The target is an antibiotic biosynthesis monooxygenase from Lentisphaerota.

Target sequence: MIYVLATSELNEGCKEKFLEIVKANVPKVLAEEGCIMYTPTVDFPSGLSAQKEVRANSVTFIEGWESMDHLMKHLQSAHMAEFRKNVNGMRKSSTMNVVTPA

Starting nanobody (VHH), numbered sequentially along the chain: QVQLQESGGGLVQAGGSLRLSCAASGYTDSDVIMAWYRQAPGKEREFVAAIYDDGSSWYADSVKGRFTISRDNAKNTVYLQMNSLKPEDTAVYYCAAFDYRSIPKKKYWGQGTQVTVSS

All structures and outcomes below are computed rather than measured, and real binding may differ.

Candidate 1 introduces F98R and I103Y into CDR3 and ranks far worse than the starting design, which remains the current lead. In the lead, Phe98 rests against target Leu30 and Ala31, and Ile103 against target Met37. The variant cannot be placed reliably on the target. A charged arginine plausibly suits this nonpolar patch poorly, although either substitution could be responsible.

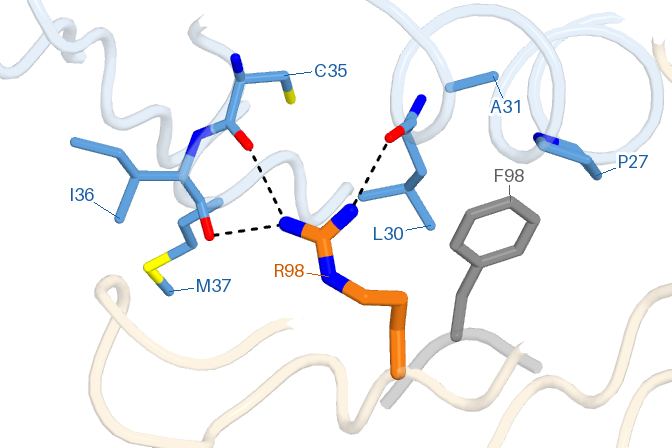
F98R near target Leu30, Ala31 and Met37, with the old side chain in gray, the new one in orange and target residues in blue. The close-ups each come from a single predicted structure, whose polar contacts are dashed; the text goes by what most predictions agree on, which may be fewer bonds.

Candidate 2, with Y52E and W58S in CDR2, gives a large predicted loss. The lead's Tyr52 lies along target Lys23 and hydrogen bonds to its backbone, while Trp58 covers target Lys23 and Ala24. No dependable complex emerges, suggesting that an added negative charge near the lysine cannot make up for removing both rings.

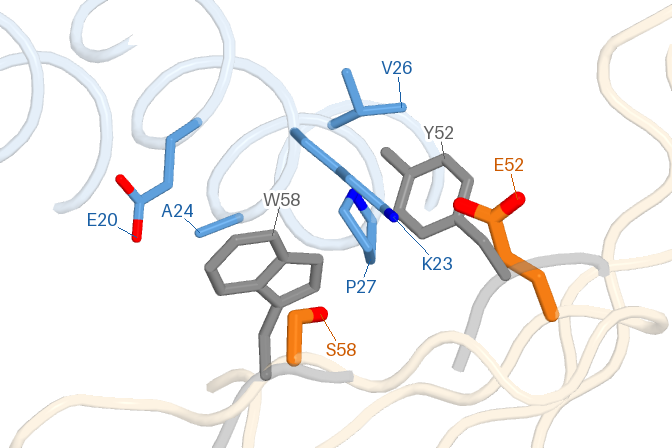
Y52E and W58S beside target Glu20, Lys23, Ala24 and Pro27.

Candidate 3 combines Y52R, F98L and K105G and is predicted to diminish binding sharply. In the lead, Lys105 touches target Leu30, Ile36 and Met37 and pairs its backbone with that of target Ile36. The variant's position is uncertain. Glycine removes that side chain, leucine shrinks the surface offered by Phe98, and Arg52 may repel target Lys23.

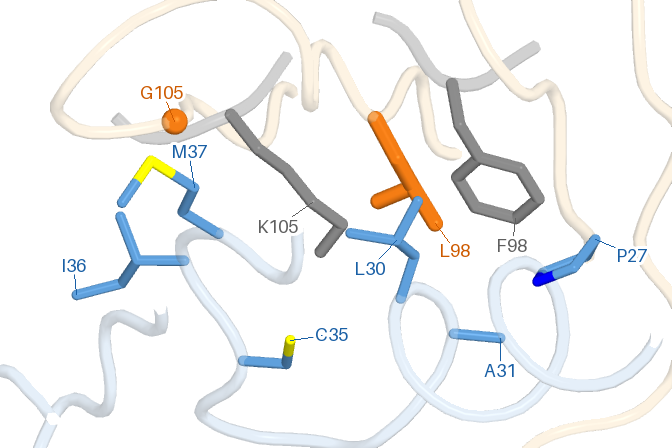
K105G and F98L with target Leu30, Ala31, Ile36 and Met37.

Candidate 4 carries F98Y, Y100F and S102A and ranks worse. The lead's Tyr100 bonds to target Thr39 through its backbone, which phenylalanine could also do, and Ser102 has no stable partner. A hydroxyl at position 98 may be unwelcome beside target Leu30 and Ala31, but the modelled complex is too uncertain to confirm this.

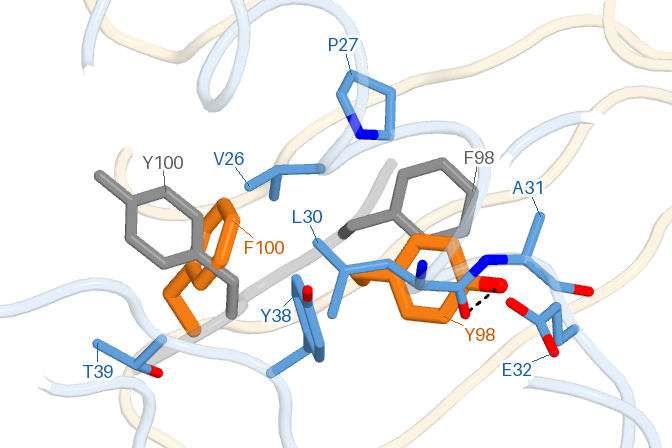
F98Y and Y100F near target Pro27, Leu30, Ala31 and Thr39.

In candidate 5, S56R and W58Q are predicted to be strongly deleterious. Ser56 only grazes target Lys23 in the lead, whereas Trp58 presents a broad face to the target helix. The new contacts are unresolved; repulsion between Arg56 and that lysine and loss of the aromatic face are both possible causes.

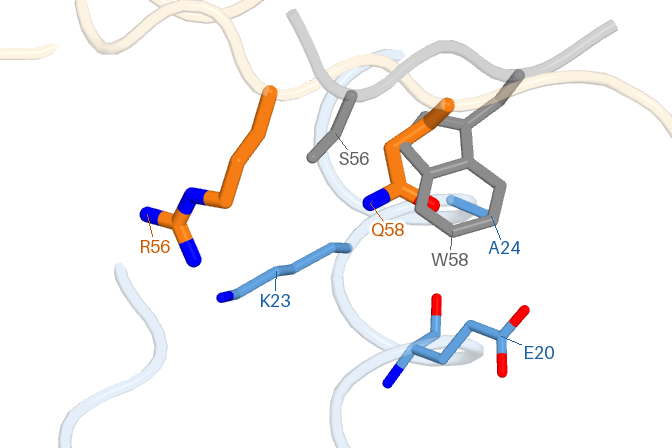
W58Q and S56R alongside target Glu20, Lys23 and Ala24.

Candidate 6 pairs Y52M with S56H and ranks far below the current lead. It has no well-defined binding mode. Methionine lacks the hydroxyl with which Tyr52 reaches the backbone of target Lys23, and histidine at position 56 may crowd the same area.

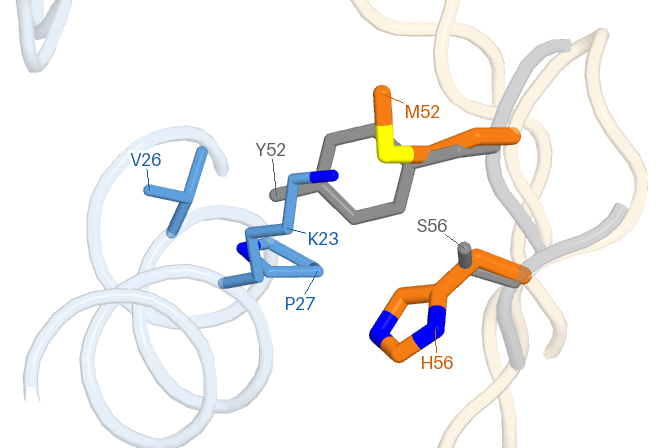
Y52M and S56H laid onto the earlier design's pose, with target Lys23, Val26 and Pro27.

Candidate 7 makes F98I and Y100P, for a large predicted loss. Isoleucine replaces the flat ring over target Leu30 and Ala31 with a smaller, branched group. Proline restricts the loop and has no amide hydrogen, so it could disrupt the backbone bond from position 100 to target Thr39. Without a trustworthy complex, both explanations remain inferences.

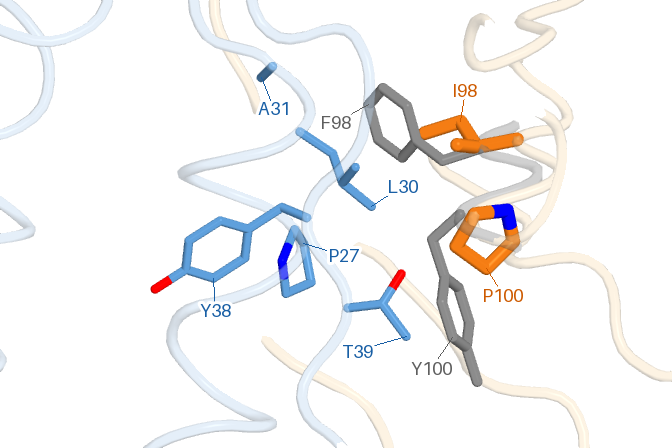
Y100P and F98I near target Leu30, Ala31, Tyr38 and Thr39.

With W58D and P104R, candidate 8 ranks worse. The lead's Pro104 only brushes target Ile36, though it may help shape CDR3. Aspartate at position 58 gives up the ring over target Lys23 and Ala24 and could repel target Glu20. The variant's own contacts cannot be assigned.

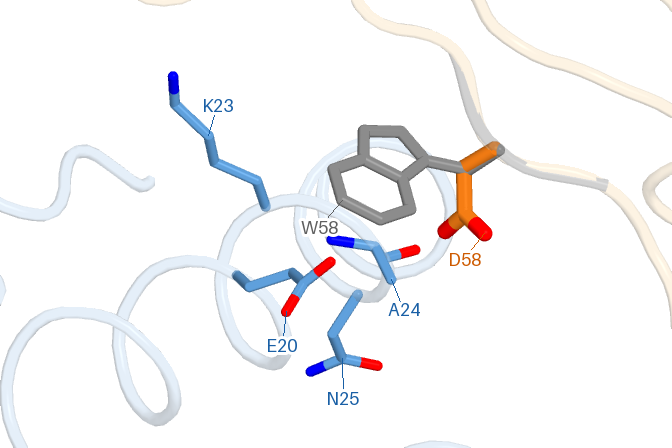
W58D superimposed on the earlier design's pose, beside target Glu20, Lys23 and Ala24.

Candidate 9 introduces Y52L and K105L and is predicted to diminish binding greatly. Leucine cannot reproduce the hydrogen bond from Tyr52 to target Lys23, although at position 105 it could preserve nonpolar contact with target Leu30 and Ile36. The complex is poorly defined, and the two effects cannot be separated.

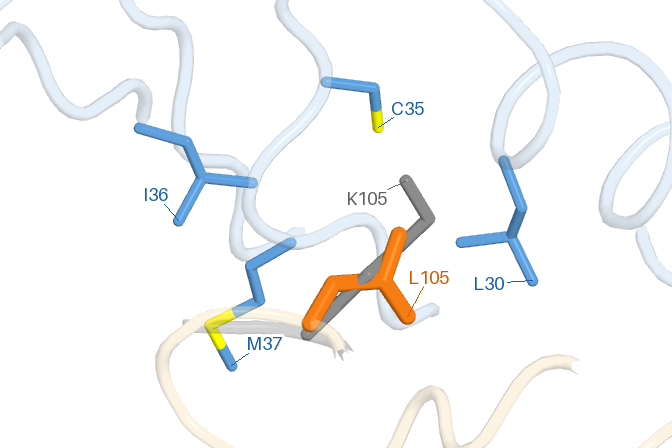
K105L with target Leu30, Cys35, Ile36 and Met37.

Candidate 10 introduces D54E and W58Y and ranks far better, becoming the current lead. Glu54 keeps the salt bridge that aspartate makes with target Lys23. Tyr58 covers target Lys23 and Ala24 as tryptophan does, and adds a hydrogen bond to target Glu20. The binder's Ser56 also gains a hydrogen bond to target Lys23. The benefit probably reflects polar bonds added without sacrificing aromatic contact, though neither substitution is tested alone.

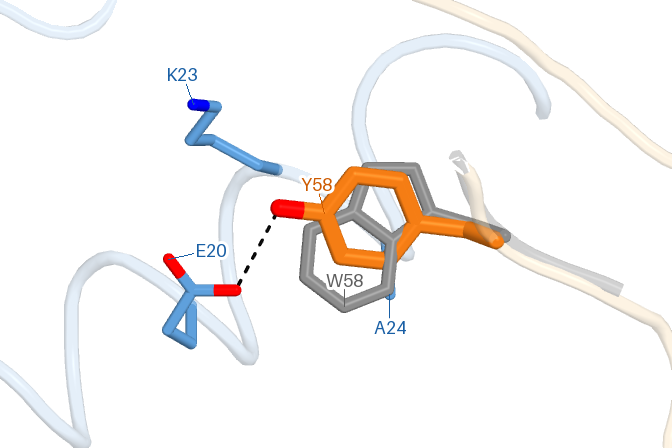
W58Y beside target Glu20, Lys23 and Ala24.

Candidate 11, carrying E54D and D99G, gives a predicted gain, and both substitutions are carried forward. Position 54 retains its salt bridge to target Lys23, and neither residue at position 99 contacts the target consistently. Nearby, Tyr100 gains contact with target Val26 but loses target Leu30 and its backbone bond to target Thr39, and Ser56 loses its hydrogen bond. These contacts do not explain the gain; glycine may let CDR3 adopt a less strained shape.

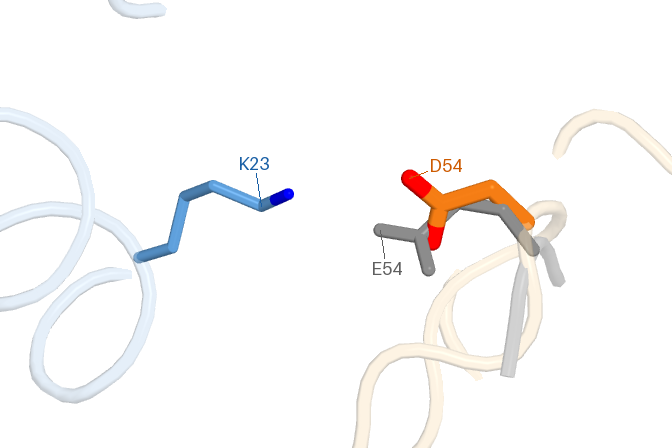
E54D next to target Lys23.

In candidate 12, F98K and Y100M are predicted to be deleterious. Lys98 has no steady target partner, leaving behind the contacts of Phe98 with target Leu30 and Ala31. Met100 meets target Thr39 and Pro40, where tyrosine meets target Val26 and Pro40. The binder's Ile33 and Tyr37 gain contact with target Pro27, but Lys105 and Lys107 each lose an interaction. Losing the ring at position 98 is a likely contributor.

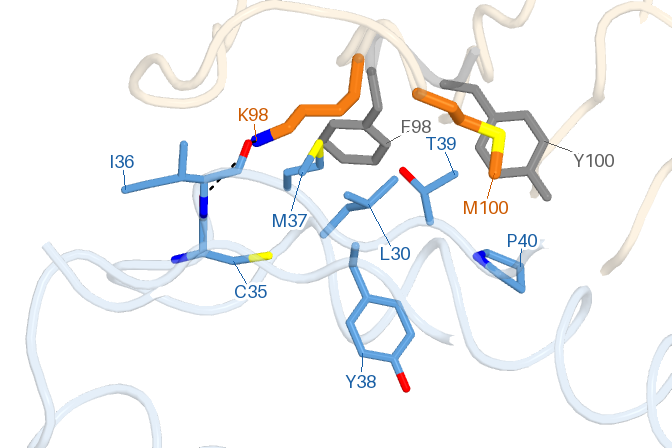
Y100M and F98K with target Leu30, Met37, Thr39 and Pro40.

Candidate 13 combines Y52Q, Y58I and F98I and ranks far worse. In the lead, these rings line the target helix from Lys23 to Ala31, and the tyrosines hydrogen bond to target Glu20 and Lys23. The variant finds no reliable placement, consistent with this surface favoring aromatic partners.

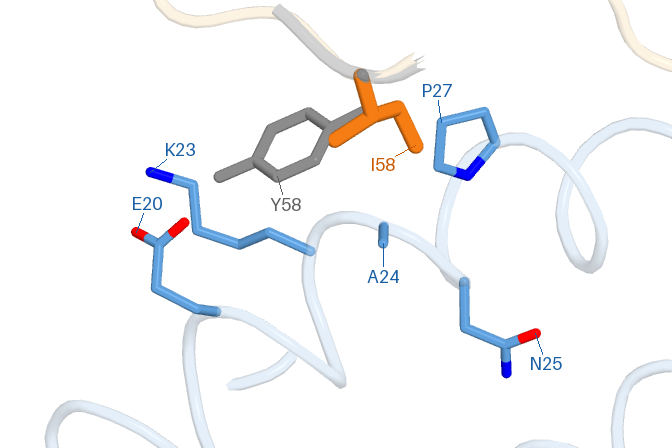
Y58I laid onto the earlier design's pose, near target Glu20, Lys23 and Ala24.

Candidate 14 combines D54E, I103F and K105L and is predicted to boost binding, so it becomes the current lead. Phe103 keeps isoleucine's contact with target Met37 and also reaches target Tyr3. Whereas Lys105 touches only target Met37 in the preceding lead, Leu105 nestles against target Leu30, Cys35 and Ile36 and pairs backbones with the last of these. Glu54 maintains the salt bridge and Ser56 regains its bond to target Lys23, while Tyr100 leaves target Val26 and Pro40. Better nonpolar fit may underlie the gain. K105L also occurs in candidate 9, which hints that Y52L is the liability there, although the backgrounds differ.

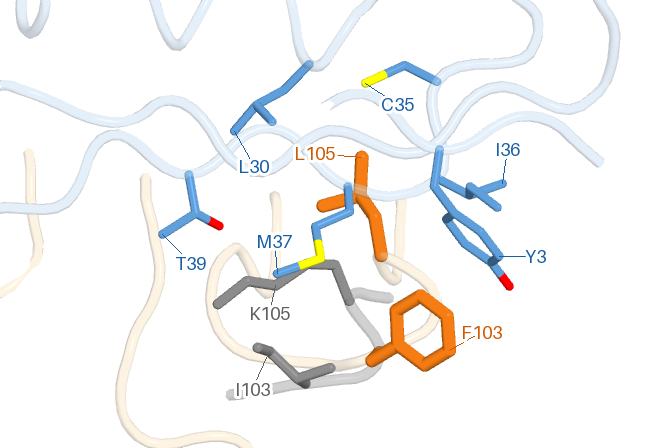
K105L and I103F with target Tyr3, Leu30, Cys35, Ile36 and Met37.

Candidate 15 makes Y52H and K107R, with a predicted loss. His52 reproduces tyrosine's contacts with target Lys23. Arg107 keeps lysine's hydrogen bonds to the backbone of target Leu30, Glu32 and Cys35, but leans on target Ala31 instead of Cys35. Ser56 loses its hydrogen bond, and Phe47 gains contact with target Pro27. Such modest changes do not clearly account for the result.

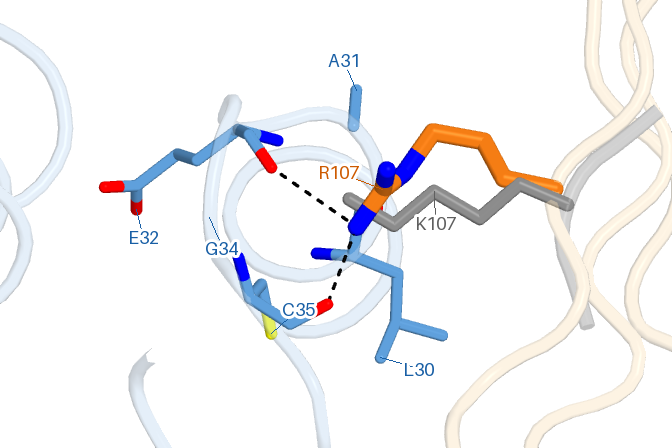
K107R near target Leu30, Ala31, Glu32 and Cys35.

Candidate 16, with Y58W and F98I, ranks far worse. Trp58 still covers target Lys23 and Ala24 but lacks the bond to target Glu20. Ile98 still touches target Leu30 and Ala31, while Lys107 no longer rests against target Cys35. The result agrees with candidate 10 in suggesting a role for the Tyr58 hydroxyl, but every candidate containing F98I also ranks far worse, so both may contribute.

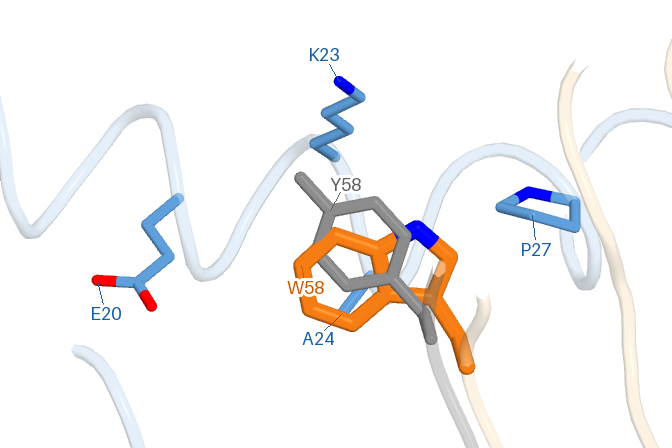
Y58W beside target Glu20, Lys23, Ala24 and Pro27.

In candidate 17, S56Y and K107N are predicted to be strongly deleterious. Tyr56 loses serine's bond to target Lys23. Asn107 bonds to the backbone of target Leu30 but appears too short to reach target Glu32 and Cys35 as well. Elsewhere, Tyr58 loses target Glu20, Phe103 leaves target Tyr3 and Met37, and the binder's Arg101 approaches the like charge of target Lys23, suggesting a disturbance across the interface.

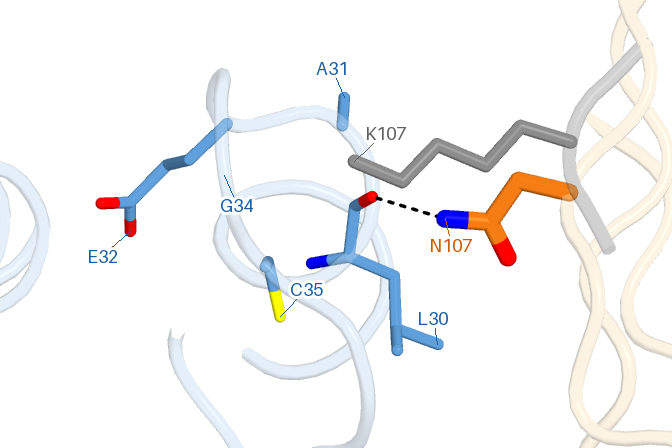
K107N with target Leu30, Glu32, Gly34 and Cys35.

Candidate 18 pairs S56E with L105Y and ranks worse. Glu56 forms a salt bridge with target Lys23, but Glu54 loses its own, so the interaction merely moves, and Tyr58 loses its bond to target Glu20. Tyr105 touches only target Met37, giving up leucine's contacts with target Leu30, Cys35 and Ile36 and the backbone pairing. Its ring may be too bulky for that site.

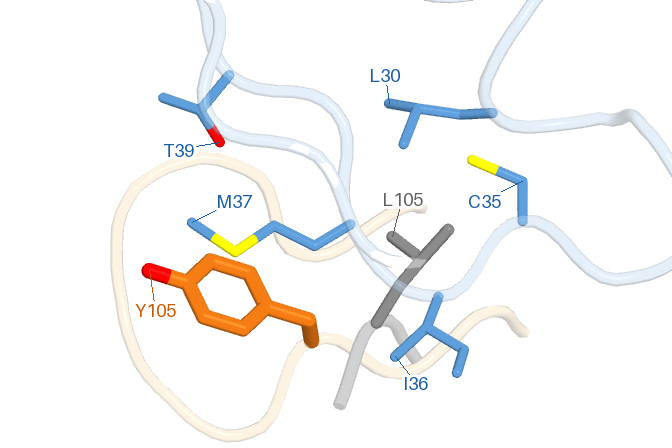
L105Y near target Leu30, Cys35, Ile36 and Met37.

Candidate 19 carries F103Y and K107F and gives a large predicted loss. Tyr103 retains target Met37 but loses target Tyr3. Phe107 lies against target Leu30, Cys35 and Ile36, yet its ring cannot donate lysine's hydrogen bonds, and Leu105 trades target Leu30 and Cys35 for Met37. Nonpolar contact here seems a poor replacement for bonds to the target backbone.

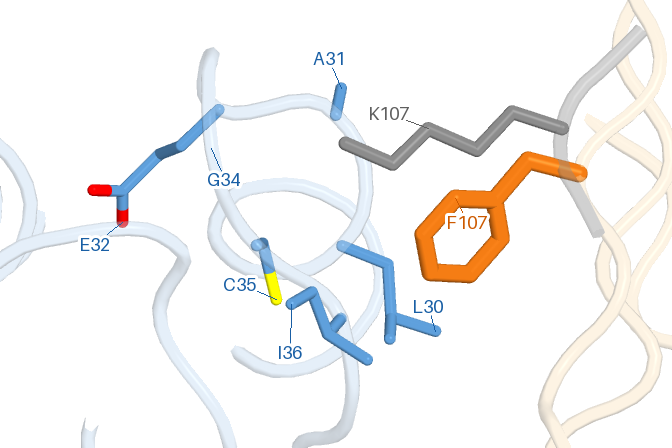
K107F beside target Leu30, Glu32, Cys35 and Ile36.

The best design overall is candidate 14, which ranks far better than the start and has a confidently predicted interface. It differs from the start by D54E, W58Y, D99G, I103F and K105L.

Final sequence: QVQLQESGGGLVQAGGSLRLSCAASGYTDSDVIMAWYRQAPGKEREFVAAIYDEGSSYYADSVKGRFTISRDNAKNTVYLQMNSLKPEDTAVYYCAAFGYRSFPLKKYWGQGTQVTVSS

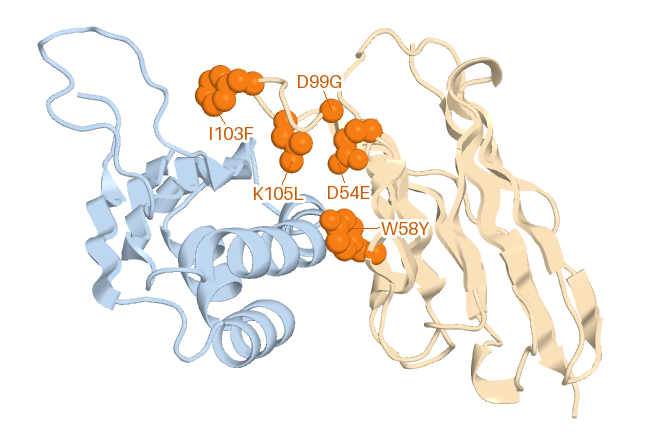
The whole final complex, with the target in pale blue, the binder in pale orange and side chains that differ from the start as orange spheres.

Because every candidate changes several residues, preferences at single positions are inferred. Along the target helix, the predictions favor aromatic side chains supported by polar bonds. The binder's Tyr52 and Tyr58 lie against target Lys23 while bonding to its backbone and to target Glu20, respectively. An acid at position 54, either aspartate or glutamate, and a small serine at 56 engage the same lysine. Farther along, the binder's Ile33, Tyr37, Phe47, Ala50 and Trp109, none of them varied, meet target Pro27, Lys28 and Ala31, and Phe98 covers target Leu30 and Ala31.

Beyond the helix, the predictions favor phenylalanine at binder position 103 for target Tyr3 and Met37, leucine at 105 with its backbone paired to target Ile36, and lysine at 107 as a long hydrogen bond donor to the backbone of target Leu30, Glu32 and Cys35. Glycine at 99 accompanies a gain without steady contact. The predictions disfavor combinations that replace Tyr52, Phe98 or Lys107, remove the ring at 58, or enlarge Ser56, even when the substitutions look conservative.